Fitting a nanobody to a fungal kinase domain

A valine sits between a lysine and a threonine in a surface loop of our target, a fungal-type protein kinase domain-containing protein from Agaricomycetidae. Nearby runs a helix carrying an aspartate and a proline. The binder is a 123-residue nanobody, and all structures and changes in binding here come from prediction, not measurement.

Target: MVVLNQEQKPVLIADIKDDRWANEPDKLLRADTQMCQRYDQMLPNCPIPRLYGLSLLGTSLRVYCGDKVTGEITPHFVGRPNVDRILPPDFLDGQWDLDILSLDGLKKMQEIIAYIKAEAANVVEQ

Starting nanobody: QVQLVESGGGLVQAGGSLRLSCAASGSISNIYRYGWYRQAPGKERELVAAITNDGMTAYADSVKGRFTISRDNAKNTVYLQMNSLKPEDTAVYYCNFMRDYFYSSGDDDRDYWGKGTPVTVSS

Folding the sequences together gives this model.
Amino acid sequence: MVVLNQEQKPVLIADIKDDRWANEPDKLLRADTQMCQRYDQMLPNCPIPRLYGLSLLGTSLRVYCGDKVTGEITPHFVGRPNVDRILPPDFLDGQWDLDILSLDGLKKMQEIIAYIKAEAANVVEQ
Amino acid sequence: QVQLVESGGGLVQAGGSLRLSCAASGSISNIYRYGWYRQAPGKERELVAAITNDGMTAYADSVKGRFTISRDNAKNTVYLQMNSLKPEDTAVYYCNFMRDYFYSSGDDDRDYWGKGTPVTVSS
């Protein structure tokens, strides 16, 4: 899901999957890969300096941030350590470390929304 | 096959200036970001400066106030003005053009790199 402003420009990426994804290394890699592909598609047309991405596996959240100007995406992509072998059982374990039902999760969401609103005001003055 | 060509590198004394230029050998449409990177021997390549098609800029902290990135859209050319050069700026400098994903047909058609131009700053 991509959230657009009134000029149809991307201001937020959200990817929602069920909680079964959180326990399988191949699904964690797939979730991260799909988010990075979304950044490749959306970052060029983002009208604000940072494009936040929300990867949600059940209630477990991983917050991504893409810098429009440098092209850098954090957290950094971690590919398969060995392309000829199965993934380690702990691959990307603990990386969806924010609970959206917690006070910390709510606070983070509020910070991201405030950032988007503040930057949207600046873009209108083009 | 379009190639990026850097120019303007060379040897300069500390405190001096250089202006790097980068142009494409052919037509590249829908470029959303131009960048300058550098790589010193034994170090990883690092971003020096970037500018977007809508004019947003970013600079490495080590070069802020000394380097200026600019572009000429009519010539599809990006520049790096390097002032107050220090020996620490010694590296091979690479330019990078990035096209909008929706106008590219693959990785090789999206992300263009120059061959690099050496810059040496002597004390």

Numbering runs sequentially along each chain, with no antibody scheme. The nanobody starts with CDR2 against that valine, V69, CDR3 along the helix, and CDR1 reaching both regions. Mutations are always in the binder, and the residues they touch belong to the target. Each round builds on the best design so far, the working design.

Round one is M56F+D100L+R110N. In CDR2, M56 rests against I48 and V69. In CDR3, D100 touches P44 and hydrogen-bonds to N45, while R110 forms a salt bridge with D40. The variant's predicted affinity is lower than the working design's. It has no reliable pose, though giving up both polar interactions is a plausible cost.

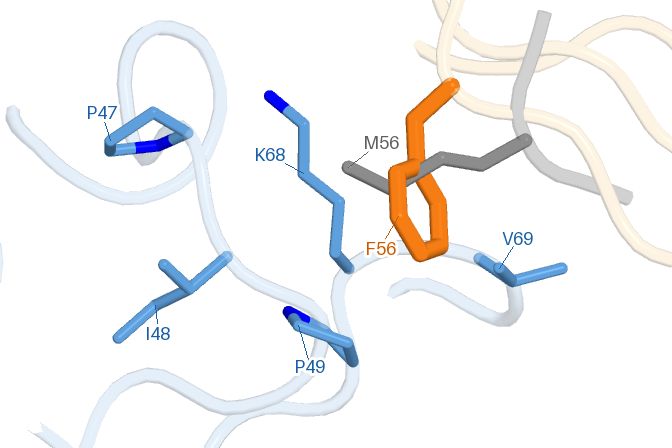
M56F near the target's I48, K68 and V69, with the old side chain gray, the new one orange and target residues blue. Here and below, any dashes link polar atoms that lie close in one sampled model; the text goes by what most predictions agree on, which may be fewer bonds.

Round two, A50F+R110W, puts aromatic rings in place of CDR2's small contact with V69 and the arginine paired with D40. Given these, the nanobody is predicted to bind worse. Its placement is uncertain, but tryptophan cannot replace the charge facing D40.

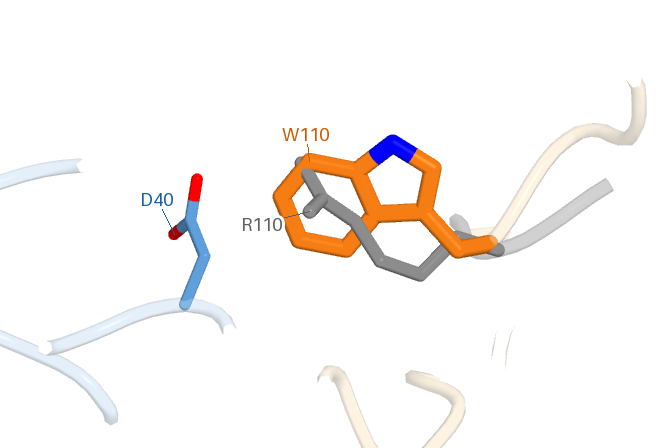
R110W beside the target's D40, laid onto the earlier pose.

Round three is D54E+F102Y. CDR2's D54 pairs with K68, and CDR3's F102 lies against Q41 and M42. Introducing the pair lowers predicted affinity. Both changes are conservative, an extra methylene and an extra hydroxyl, and without a trustworthy pose the loss goes unexplained.

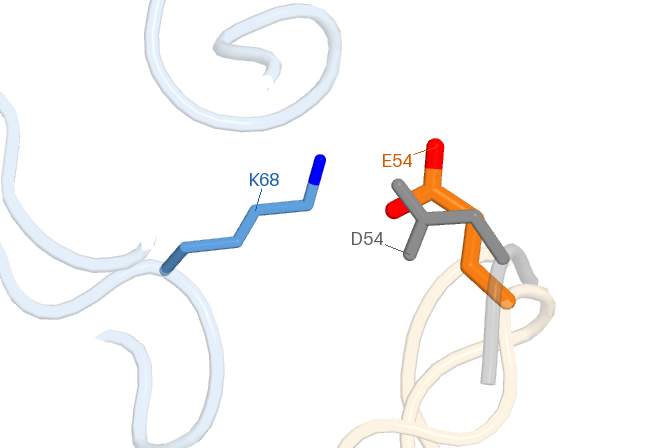
D54E beside the target's K68.

Round four, A58F+D100Y, replaces another alanine touching V69 and the aspartate at P44 and N45. Should these be made, recognition is expected to deteriorate. No clear pose emerges, and either ring might be hard to accommodate.

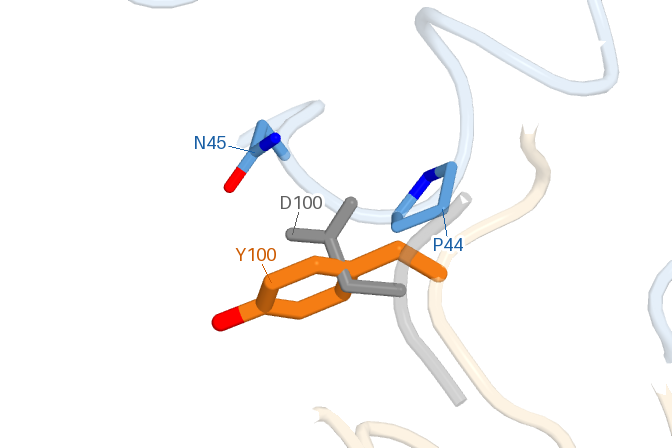
D100Y near the target's P44 and N45, laid onto the earlier pose.

Round five, A50F+D100Q+R110H, changes the contacts with V69, N45 and D40 together. Computed affinity is lower, and the binding mode is unresolved. As with asparagine and tryptophan, histidine at 110 probably forfeits the salt bridge, though no variant tests that alone.

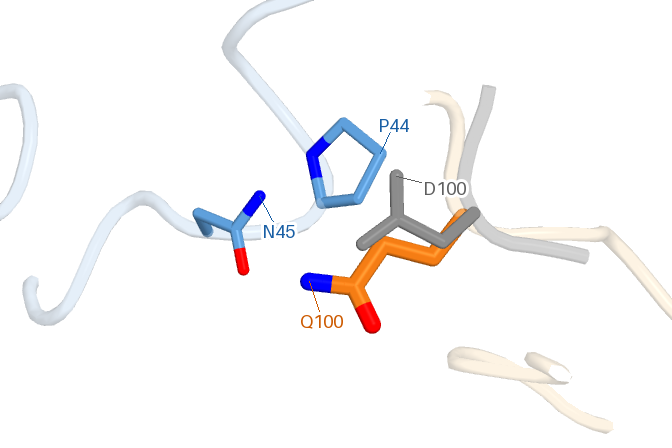
D100Q near the target's P44 and N45, laid onto the earlier pose.

Round six is Y32R+D100R. CDR1's Y32 lies against P44 and K68, and D100 still meets P44 and N45. With both arginines, the nanobody is expected to bind far better, and this becomes the working design.

The pose shifts. R32 keeps only P44, while R100 settles against D40 and forms a salt bridge with it. The binder's R33 gains contact with V69, M98 reaches G71, and Y101 makes a backbone hydrogen bond to D40. Y101 and F102 both leave Q41. A positive charge near D40 plausibly offers something that aspartate, leucine, tyrosine and glutamine cannot, but the two mutations and the new pose share the credit.

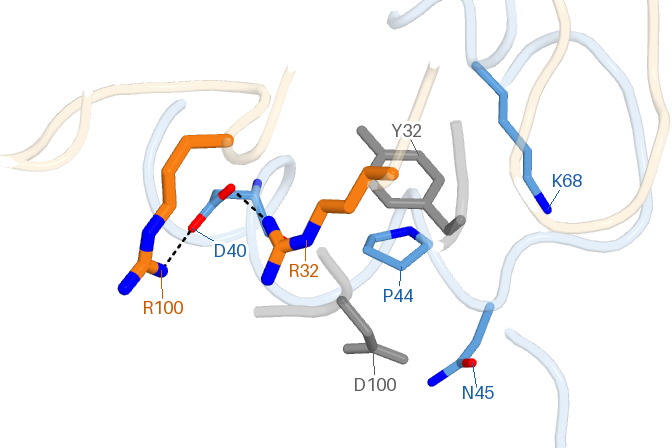
Y32R+D100R among the target's D40, P44, N45 and K68.

Round seven is T52S+A58T+Y101T. CDR2's T52 touches K68 and V69, and A58 touches V69. Y101 now nestles among L43, P44, K68 and G71, hydrogen-bonding to the backbone of K68. Introducing the trio sharply lowers predicted affinity. There is no dependable pose, but threonine seems too short to span helix and loop as tyrosine does.

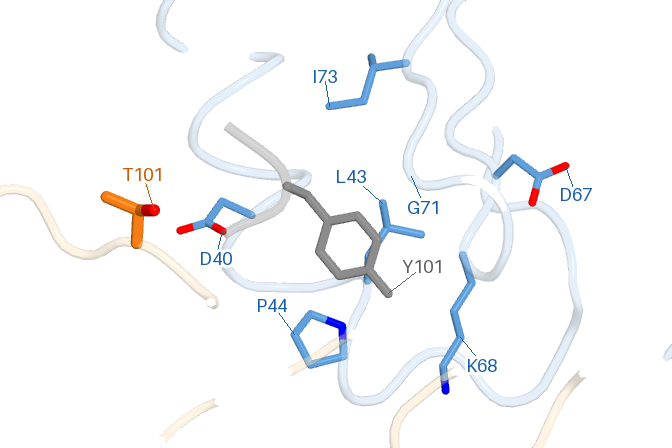
Y101T near the target's L43, P44, K68 and G71, laid onto the earlier pose.

Round eight, D54I+F102Y, alters the partner of K68 and the ring that now lies against C36, Q37 and F77. With these in place, modelled recognition deteriorates badly. The complex is poorly defined, though isoleucine clearly cannot form the salt bridge.

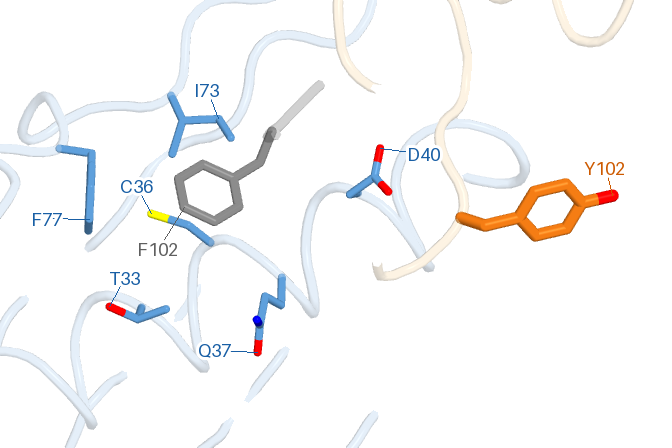
F102Y near the target's C36, Q37 and F77, laid onto the earlier pose.

Round nine is R33E+T52W+M98L, at residues touching V69, the K68 and V69 pair, and G71 respectively. Affinity appears much lower in the prediction, with no settled pose. Reversing a charge and adding a bulky indole could each disrupt the fit around this loop.

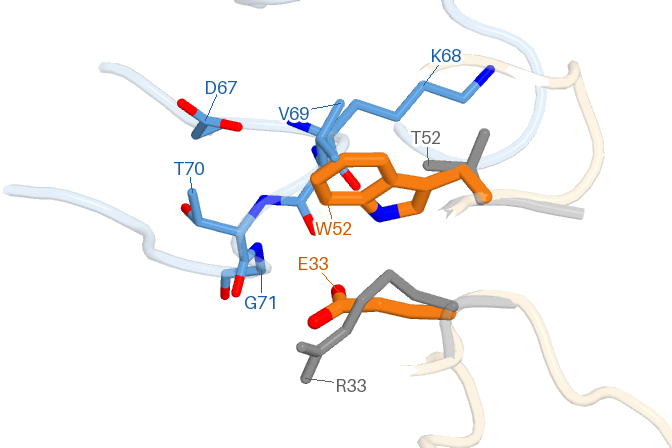
T52W and R33E beside target residues D67 to G71, laid onto the earlier pose.

Round ten, M56Y+M98Y+F102Y, brings in three tyrosines. M56 lies across P47, I48, K68 and V69, M98 touches G71, and F102 meets C36, Q37 and F77. This nanobody is predicted to bind far worse. Its contacts cannot be read reliably, but stiff rings may follow the surface less well than flexible methionines.

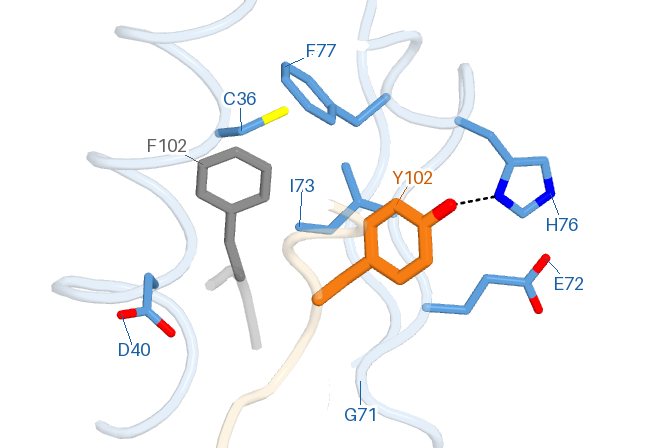
F102Y near the target's C36, D40, I73 and F77.

Round eleven is D54E+A58L+S104L. D54 pairs with K68, A58 touches V69, and CDR3's S104 has no consistent partner. The mutations greatly reduce predicted affinity and leave the pose in doubt. Glutamate keeps the charge yet features in a second loss, so length may matter at 54.

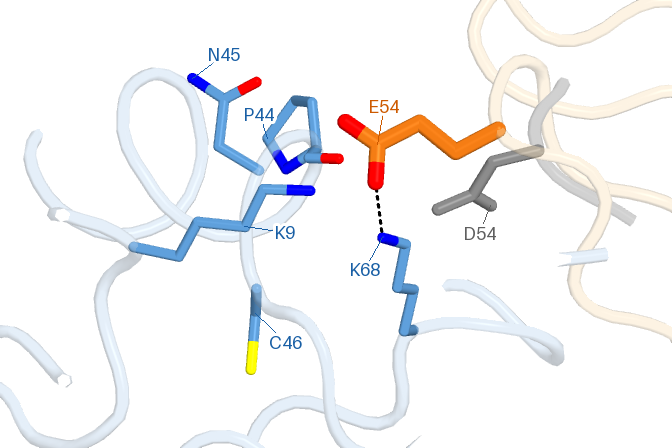
D54E near the target's P44, N45 and K68.

Round twelve, R33F+A50V, changes two residues that touch V69. If they are made, recognition is expected to suffer greatly. No convincing pose results. Like glutamate, phenylalanine lacks the hydrogen-bond donors of arginine, which may matter beside the loop's backbone.

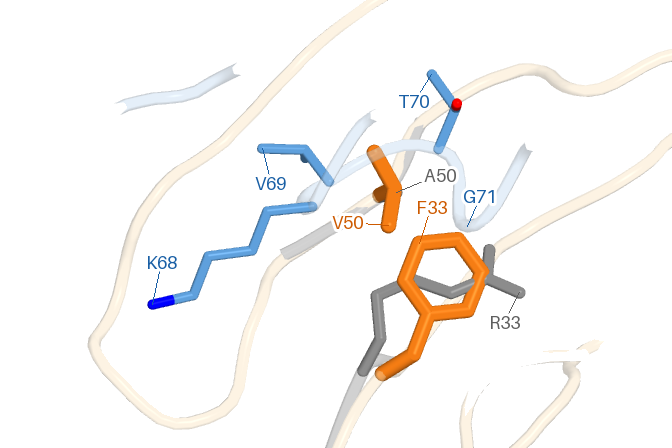
R33F+A50V beside target residues K68 to G71, laid onto the earlier pose.

Round thirteen is N53S+M98I+G106S. M98 touches G71, while N53 in CDR2 and G106 in CDR3 make no regular contact. The variant's computed affinity is lower. Neither serine finds a partner, and I98 only grazes G71. Shorter reach may contribute, as may a change in the shape of CDR3.

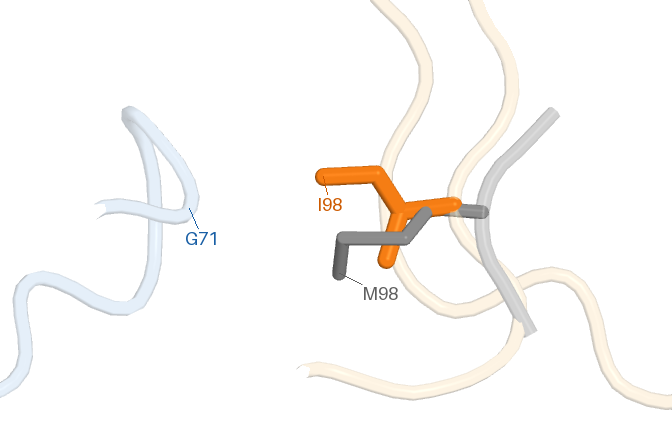
M98I beside the target's G71.

Round fourteen, I51W+F102Y, pairs a CDR2 residue that has no steady partner with the ring against C36, Q37 and F77. Binding is expected to be far worse. Y102 keeps the same neighbors and W51 gains none, so the contacts offer no explanation. The tryptophan might strain the nanobody's fold, or the hydroxyl might be awkward to bury.

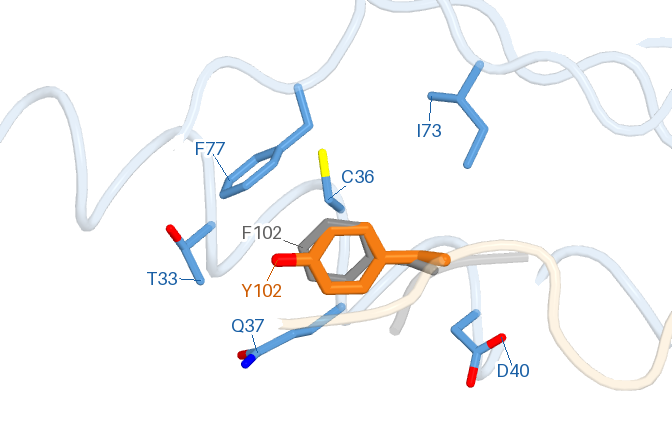
F102Y among the target's C36, Q37 and F77, with D40 and I73 nearby.

Round fifteen, D54W+F102Y, again changes the partner of K68 and that same ring. It lowers predicted affinity steeply. The pose is indeterminate, but the salt bridge cannot survive. Every variant carrying F102Y has lost ground, always alongside other mutations.

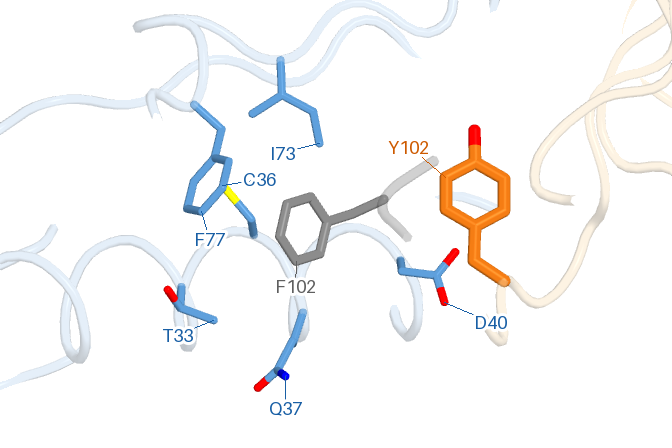
F102Y beside the target's C36, Q37 and F77, laid onto the earlier pose.

Round sixteen is T57N+Y101W+F102I. CDR2's T57 just brushes V69, Y101 spans helix and loop, and F102 rests on C36, Q37 and F77. Should these be made, recognition is predicted to fall steeply. No firm pose is available. With both smaller and larger replacements appearing in losses, tyrosine's size and hydroxyl may suit position 101 particularly well.

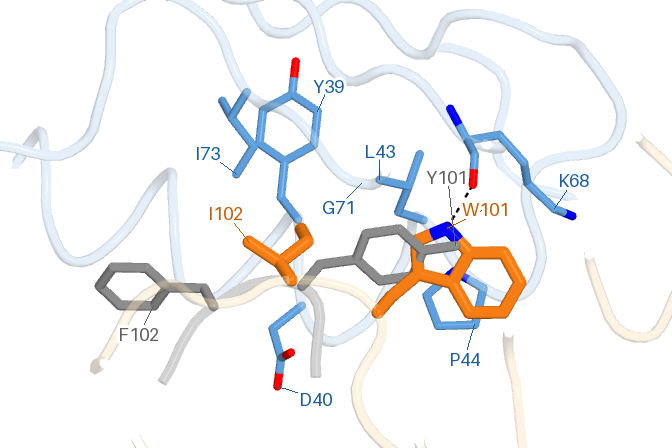
Y101W+F102I near the target's D40, L43, P44, K68 and I73.

Round seventeen is R32P+A50L+N53S. R32 touches P44, A50 touches V69, and N53 has no steady partner. Predicted affinity is higher, and the variant becomes the working design.

P32 still meets P44, L50 meets V69, and S53 remains unengaged. The binder's R33 gains a hydrogen bond to the backbone of V69, while L47, A58 and M98 lose their contacts with T70, V69 and G71. Proline may stiffen CDR1, and leucine may fit V69 better than bulky phenylalanine or short, branched valine. Neither is isolated, and N53S also appeared in a loss. Still, a positive charge at 32 seems dispensable.

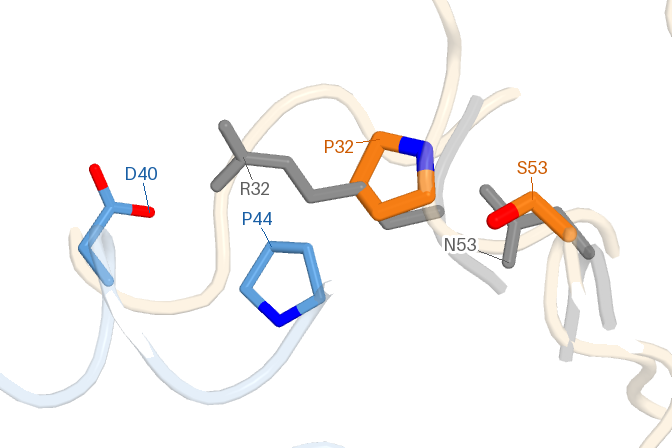
R32P and N53S, with the target's D40 and P44.

That design is the best overall. It carries Y32P+A50L+N53S+D100R relative to the start, has a confidently modelled interface, and is predicted to bind far better.

Final nanobody: QVQLVESGGGLVQAGGSLRLSCAASGSISNIPRYGWYRQAPGKERELVALITSDGMTAYADSVKGRFTISRDNAKNTVYLQMNSLKPEDTAVYYCNFMRRYFYSSGDDDRDYWGKGTPVTVSS

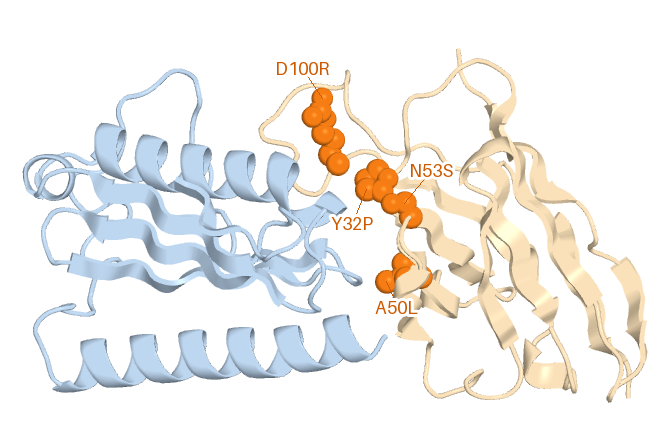
The final complex, with the target pale blue, the binder pale orange and side chains that differ from the start as orange spheres.

The predictions favor a binder that holds both helix and loop. On the helix, they favor arginine at binder position 100 facing D40 and a nonpolar contact from 32 to P44. Phenylalanine at 102 covers C36, Q37 and F77, and tyrosine at 101 links L43 and P44 to K68 and G71.

At the loop, they favor aspartate at 54 for K68 and arginine at 33 to hydrogen-bond to the backbone of V69 and T70. Leucine at 50, threonine at 52 and methionine at 56 surround V69, with the methionine extending to P47 and I48.

They disfavor new aromatic bulk in CDR2 and replacements for R33, D54, Y101 or F102, even conservative ones. Since every round combines mutations, these warnings apply more firmly to the combinations than to any single residue.